# Editing a nanobody against a lipoate–protein ligase

The target was lipoate–protein ligase from unclassified Candidatus Bathyarchaeota.

Target sequence: MIGTSELKAQGGKLIRVECDVHERSNVVMRLIITGDFFLHPEEAIEELEGSLLMLRAEPEILTSHIQSFFAKEYTLVGAKPEDFVNAILNAISDAKAGKQ

Starting nanobody, numbered sequentially along the chain: QVQLQESGGGLVQPGGSLRLSCAASGSLFRKMAVGWYRQTPGNQRELVATITSLSVTSYADSLKGRFTISRENAENTVYLQMNSLKPEDTAIYYCKYVYLPSRGLVLEYWGQGTQVTVSS

Modelled complex:
């Protein structure tokens, strides 16, 4: 199930998410985050994307995971961790709604 | 180029325990997510448990804390500890490894399966 979202963060930066959620198992099979926010080190976005693989696509689980990820030492400008939570949850919700 | 080796299946009495292992070759294990699935004849594979590359775990609701997934990165191995086994847990158990070698490309590898049989 494919879902997408686009969100303007409080800092004015864009966050886009595309995801694929496996219908029967309800796990994230792929998730891509793009946008004009600044996140350092450069590999951090790929680490976040990779860390979401096989995670249950449930709001509480996703929220806790993303918040724990950003609790590490990263430099994030133009967005806050909750903006990523909201963008990802919106993409997951879109994926599930598209299968009505 | 990931090679998977499953082990630990077998025959047990109800209430017994088994520990399944899924070992992967290569240096990419730390970046992999792993799921344990099971399948009975005539049915689709069902997800039992998952562990992410950051060791976040989840379980199928029906298992009620009887199963525990864990990973040991030093041994490139994921374990499934199965306690309080019931006849309905009889199935072929498969591990699946998943990782992201580049953005937008996800690779999946399935094990060959190990039989678990719980009989009175």
């Amino acid at each position: 199930m494919i879902g997408t979202s686009e969100l303007k963060a409080q800092g004015g930066k864009l966050i886009r998410v595309e995801c694929d959620v496996h219908e029967r198992s309800n796990v994230v099979m792929r998730l891509i985050i793009t946008g004009d926010f600044f996140l350092h080190p450069e590999e951090a976005i790929e680490e976040l994307e990779g860390s979401l693989l096989m995670l249950r696509a449930e709001p509480e689980i996703l929220t806790s995971h993303i918040q724990s990820f950003f609790a590490k030492e990263y430099t994030l400008v133009g967005a806050k961790p909750e903006d990523f939570v909201n963008a990802i949850l919106n993409a997951i919700s879109d994926a599930k709604a598209g299968k009505q | 180029q990931v090679q998977l080796q499953e082990s630990g299946g077998g025959l047990v009495q109800p209430g017994g325990s088994l520990r399944l292992s899924c070992a992967a070759s290569g240096s990419l294990f730390r970046k992999m997510a792993v799921g344990w699935y099971r399948q009975t004849p005539g049915n689709q594979r069902e997800l039992v448990a998952t562990i992410t590359s950051l060791s976040v775990t989840s379980y199928a609701d029906s298992l009620k804390g009887r199963f525990t997934i864990s990973r040991e990165n030093a041994e490139n191995t994921v374990y499934l500890q199965m306690n309080s086994l019931k006849p309905e847990d009889t199935a072929i158990y498969y591990c699946k490894y998943v990782y992201l070698p580049s953005r937008g490309l996800v690779l999946e590898y399935w094990g060959q399966g190990t039989q678990v049989t719980v009989s009175s």

All structures and effects on binding described here were predicted by computation, and none was measured.

## The CDR2 and CDR3 loops

The first mutant combined Ser53Ile in the binder's CDR2 with Arg103Gly in CDR3, and came out level with the starting design in the prediction. Ile53 rested against target Gly50 and Ser51, which serine had only grazed. Glycine gave up the arginine's salt bridge to target Glu49, hydrogen bond to the Ile33 backbone and contact with Glu46. Elsewhere, binder Leu100 reached target Ile32, while binder Gln44 lost its hydrogen bond to target Arg24. Gains and losses may have cancelled. The starting design remained the incumbent, the best so far and the basis for further edits.

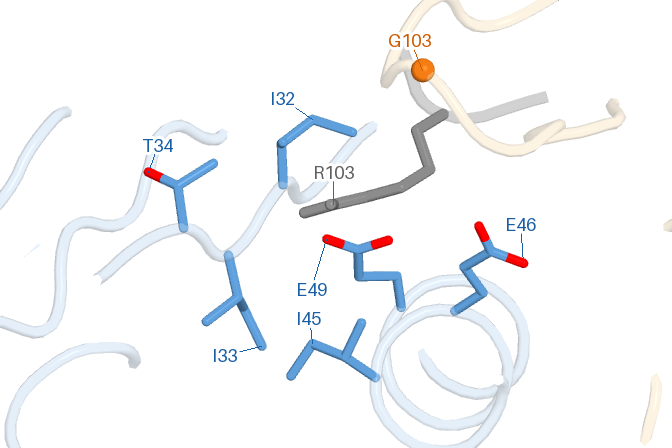
Arg103Gly is shown with target Ile33, Glu46 and Glu49, with the old side chain gray, the new one orange and target residues blue. Only one of the repeated predictions is pictured each time, with dashes for its possible hydrogen bonds; the description keeps to bonds found in a majority of the models.

Gly104Leu also made no real difference to the prediction. The binder's glycine had brushed target Arg30 and Ile32, and leucine found no lasting contact. A hydrophobic side chain generally offers little unless it has a surface to cover.

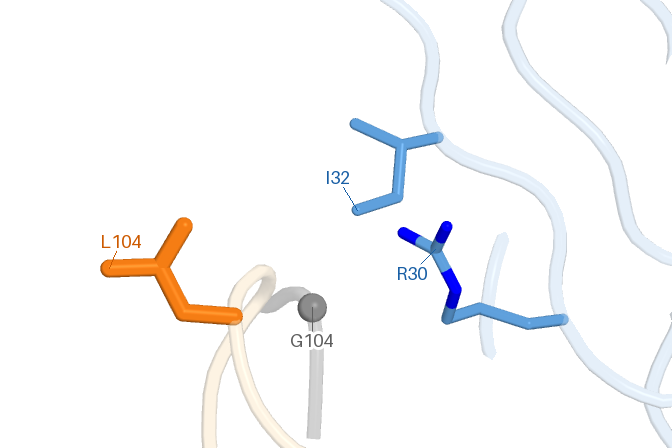
Gly104Leu is shown with target Arg30 and Ile32.

With Ser58Lys and Val106Ala together, the mutant fell far behind the incumbent. Binder Ser58 had lain against target Arg56, and binder Val106 against target Arg30, but the new complex could not be modelled reliably. Lysine may have been repelled by Arg56, or alanine may have been too short to replace valine. The pair did not separate these possibilities.

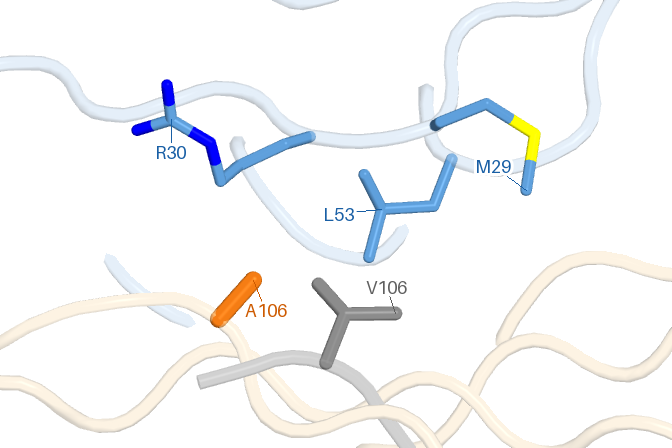
Val106Ala appears with target Met29, Arg30 and Leu53.

Glu108Met, late in CDR3, tied with the incumbent. Methionine settled against target Met29, which glutamate had hardly reached, and binder Val98 gained contact with target Leu53. Although these nonpolar pairings were chemically reasonable, they brought no predicted advantage, and the edit was not kept.

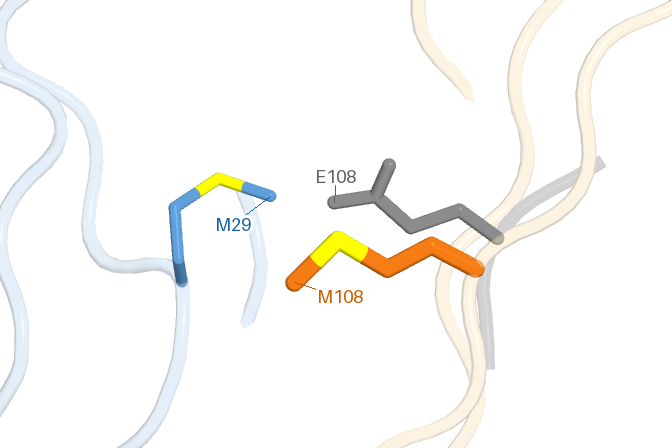
Glu108Met is drawn beside target Met29.

The prediction put Thr52Arg, in CDR2, far behind. Threonine had sat against target Leu55, and with arginine the binder had no dependable placement. A long, charged side chain probably fitted poorly where a compact one had met a hydrophobic part of the target's loop.

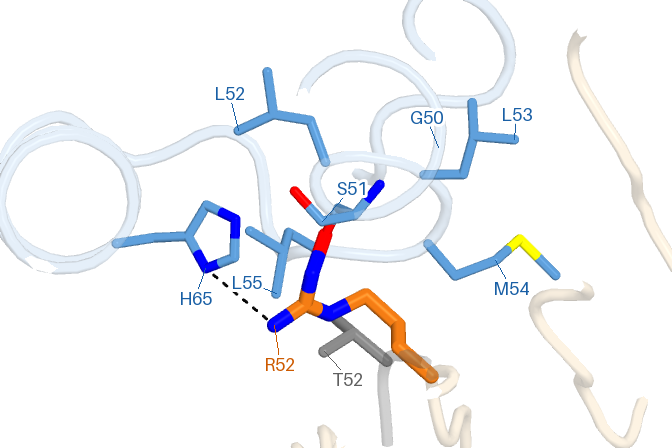
Thr52Arg is shown with target Leu53, Met54, Leu55 and His65.

Arg103Leu came out even with the incumbent. Leucine kept none of the arginine's interactions with target Ile33, Glu46 and Glu49. However, binder Val98 and Leu100 both met target Leu53, and the backbone of binder Gly104 hydrogen-bonded to target Arg30. Either these adjustments compensated, or the salt bridge was worth little, as is common when charges are exposed to water.

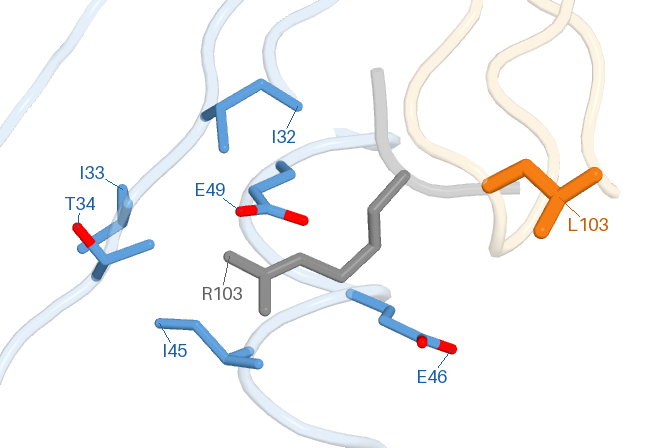
Arg103Leu appears with target Ile33, Glu46 and Glu49.

## Around the target's Met54 loop

Pairing Ser53Asp with Val56Arg left the mutant far behind in the prediction. Binder Ser53 had skimmed target Gly50 and Ser51, while binder Val56 had leaned on target Leu55. No trustworthy arrangement emerged for the mutant. Replacing a hydrophobic partner of Leu55 with a charged one was a plausible cause, though the aspartate could also have contributed.

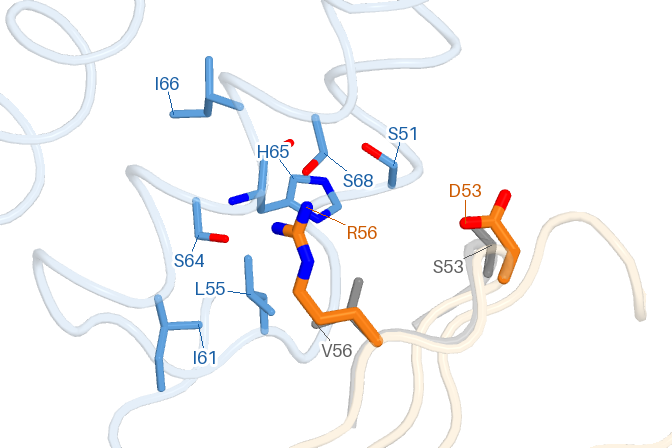
Ser53Asp and Val56Arg are laid onto the earlier design's pose, with target Ser51, Leu55 and His65.

Thr50Trp trailed the incumbent by a wide margin. This CDR2 threonine had both touched target Met54 and hydrogen-bonded to its backbone. The mutant could not be placed with confidence, which suggested that the large ring was a poor substitute for a small side chain bearing a hydroxyl.

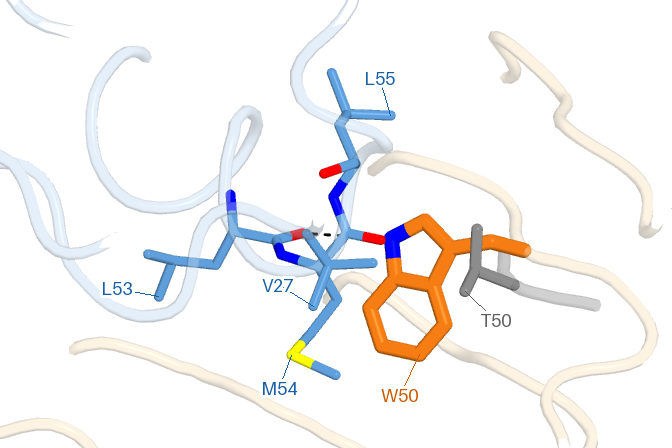
Thr50Trp is drawn with target Val27, Met54 and Leu55.

Gly35Gln, in CDR1, likewise came out far behind. Glycine had made only glancing contact with target Met54, and the mutant yielded no reliable complex. Having no side chain, glycine may have left room for the methionine that glutamine would have filled.

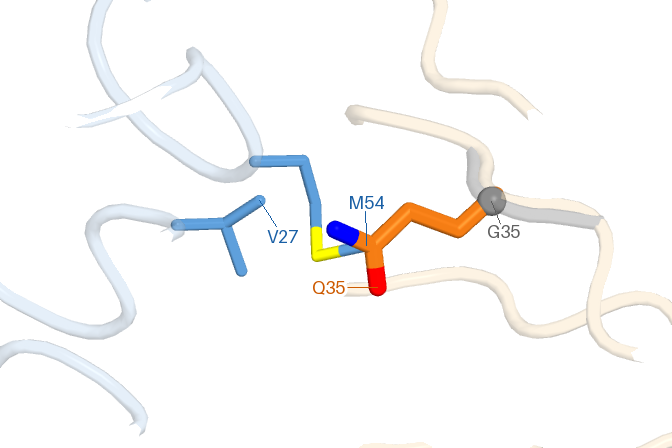
Gly35Gln is overlaid on the earlier design's pose, beside target Val27 and Met54.

The mutant carrying Thr52Ala and Gly104Asp finished behind in the prediction. Alanine still touched target Leu55, whereas aspartate lost the glycine's faint contact with target Arg30 and Ile32. Alanine may have covered Leu55 less well, or aspartate may have disturbed CDR3, but the contacts did not settle which edit was responsible.

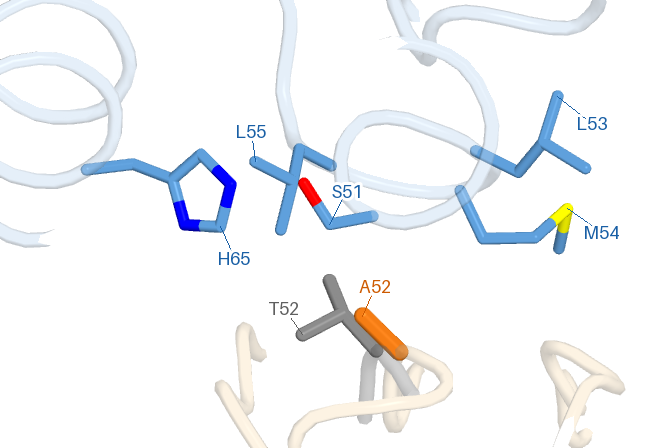
Thr52Ala is shown with target Ser51, Met54 and Leu55.

On its own, Ser53Glu fell behind the incumbent. Glutamate lay more fully against target Gly50 and Ser51 than serine had, but so had isoleucine in a mutant that tied. Charge was therefore a likelier problem than size, since this target helix already carried Glu46, Glu47 and Glu49. The earlier aspartate mutant was consistent with that reading.

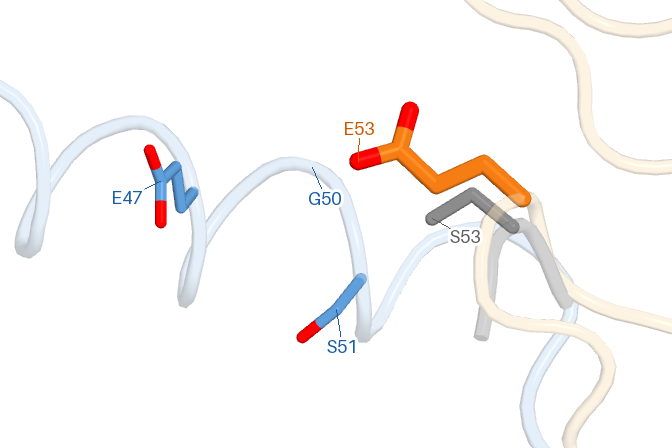
Ser53Glu appears beside target Glu47, Gly50 and Ser51.

Thr50Ile with Val106Glu landed far behind. The original binder residues had contacted target Met54 and Arg30, respectively, and the mutant's position on the target was uncertain. Isoleucine lacks threonine's hydroxyl, and glutamate puts a charge in place of a nonpolar surface, so either could have hurt. Offering an acid to a nearby arginine did not rescue the pair.

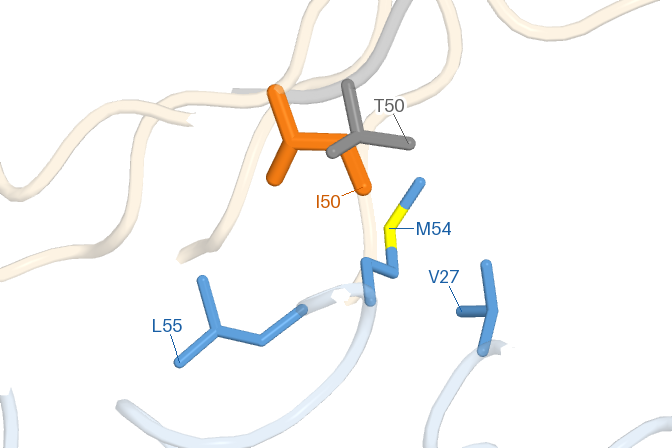
Thr50Ile is shown with target Val27, Met54 and Leu55.

Ser58Thr left the prediction essentially unchanged. Threonine preserved the contact with target Arg56, and binder Leu54 gained one with target His65. Position 58 apparently accepted either small hydroxyl side chain. The starting design was still the incumbent.

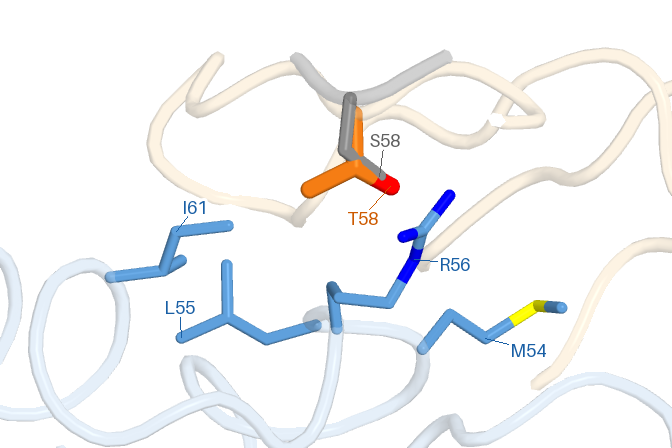
Ser58Thr is drawn with target Leu55, Arg56 and Ile61.

## The rim of the interface

Leu28Thr in CDR1 and Pro101Ala in CDR3 together came out far ahead in the prediction. Neither position held a steady contact with the target, before or after. The gains appeared elsewhere: binder Leu54 met target His65, binder Leu100 met target Glu46, and binder Val106 met target Leu53. Removing proline's backbone constraint may have let CDR3 settle differently, or threonine may have altered CDR1, but neither edit was tested alone. Both were carried forward in the new incumbent.

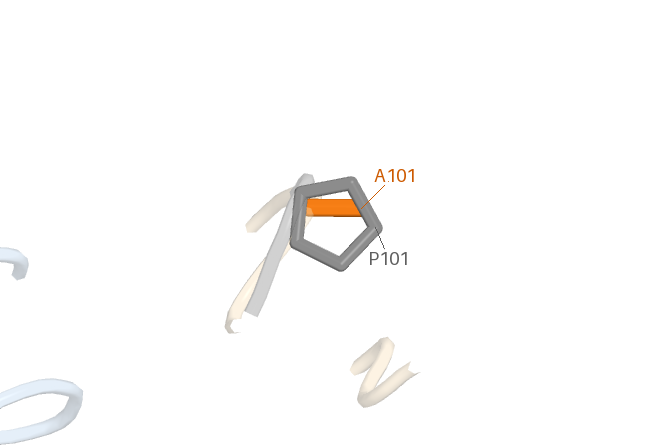
Pro101Ala is shown with no target residue close enough to draw.

Against this incumbent, Glu108Val finished level. Valine, like glutamate, only brushed target Met29. Taken with the earlier methionine, this suggested that binder position 108 had little influence, and glutamate stayed.

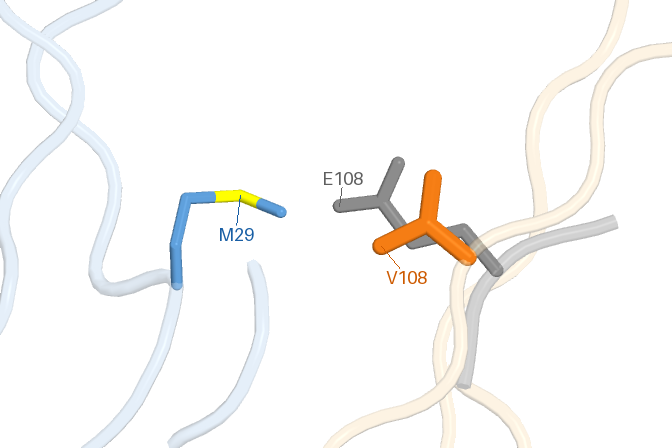
Glu108Val appears beside target Met29.

Leu54Tyr, in CDR2, moved ahead in the prediction. Leucine had rested on target Ser51 and His65. Tyrosine kept those contacts, extended to target Glu47 and Phe69, and hydrogen-bonded to Glu47 and Lys72. An aromatic ring tipped with a hydroxyl seemed well suited to this mixture of aromatic and charged neighbours. Although binder Tyr37 lost its contact with target Met54, the mutant became the incumbent, adding Tyr54 to Thr28 and Ala101.

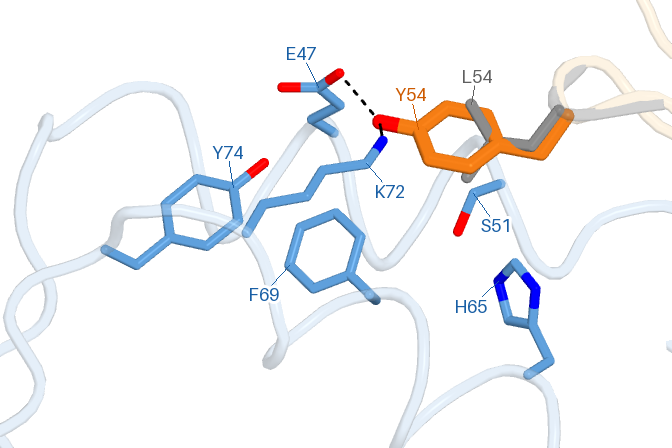
Leu54Tyr is shown with target Glu47, Ser51, His65, Phe69 and Lys72.

## The target's strand and neighbouring loop

Combining Tyr99Asp and Val106Ala in CDR3 put the mutant far behind. Aspartate lost the tyrosine's light touch on target Leu53. Alanine merely grazed target Met29, where valine had lain against Arg30 and Leu53. Binder Leu100 also let go of target Glu46 and Gly50, and binder Arg103 of target Ile45, suggesting a wider shift of the loop. Every mutant that replaced Val106 fared very poorly, but each carried a second edit.

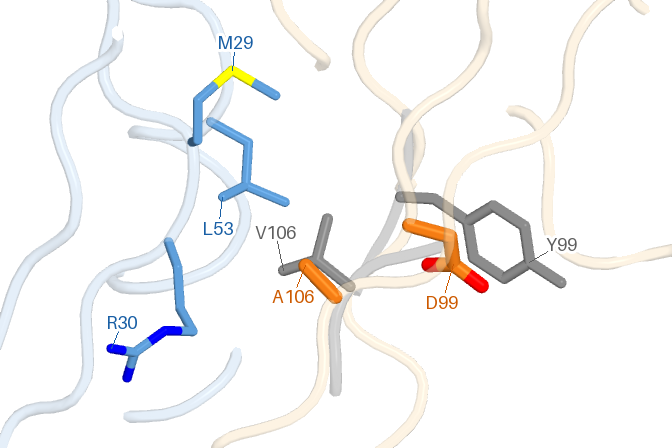
Val106Ala and Tyr99Asp are drawn with target Met29, Arg30 and Leu53.

Thr50Trp, this time with Tyr59Trp, came out behind the incumbent. Binder Trp50 retained the contact and backbone hydrogen bond with target Met54, and also reached Val27 and Arg56. The backbone of binder Trp59 hydrogen-bonded to target Arg56, which the incumbent's tyrosine had scarcely touched, and binder Leu47 traded target Ser25 for Met54. Tryptophan could thus be accommodated at position 50 in this setting. The contacts did not explain the setback, though fitting the larger rings may have introduced strain.

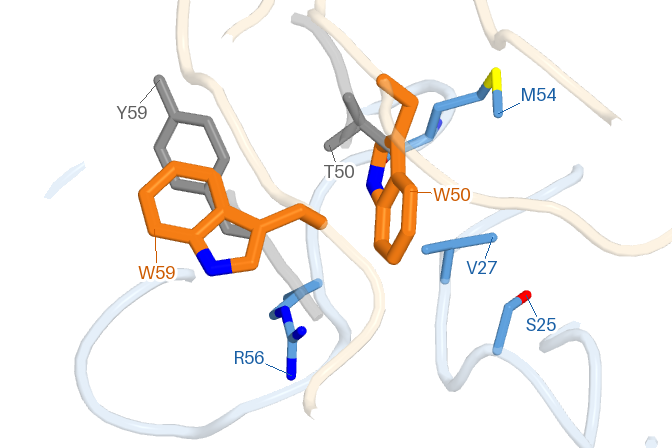
Thr50Trp and Tyr59Trp appear with target Ser25, Val27, Met54 and Arg56.

## The interface as a whole

The best design carried Leu28Thr, Leu54Tyr and Pro101Ala. It came out far ahead of the start in the prediction, with a confidently modelled interface.

Final sequence: QVQLQESGGGLVQPGGSLRLSCAASGSTFRKMAVGWYRQTPGNQRELVATITSYSVTSYADSLKGRFTISRENAENTVYLQMNSLKPEDTAIYYCKYVYLASRGLVLEYWGQGTQVTVSS

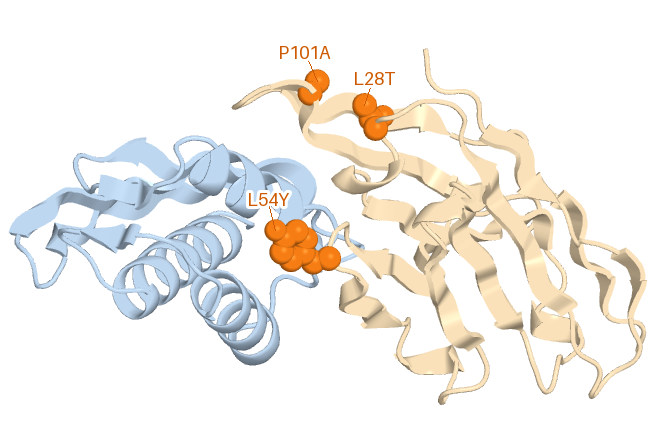
The final complex is shown with the target pale blue, the binder pale orange and side chains that differ from the start as orange spheres.

The predictions favored compact or nonpolar side chains around target Leu53, Met54 and Leu55, supplied by binder Ala33, Thr50, Thr52, Val56, Val98 and Val106, with Thr50 also hydrogen-bonding to the target backbone. Beside this patch, they preferred tyrosine to leucine at binder position 54, and accepted serine or threonine at 58. Binder Leu100 and Arg103 met the target's acidic helix, although the arginine was replaceable in the starting design, and framework Gln44 and Leu47 met target Arg24 and Ser25. Binder Thr28 and Ala101 were favored as a pair, apparently through an indirect effect.

On the binder, the predictions argued against glutamine in place of Gly35, tryptophan at 50, arginine at 52 and negative charge at 53. Paired edits also cast doubt on new charges at 56, 58, 99 and 104, and on shrinking or charging Val106. Overall, they favored keeping the close fit around the target's hydrophobic loop and adding a polar aromatic side chain at its edge.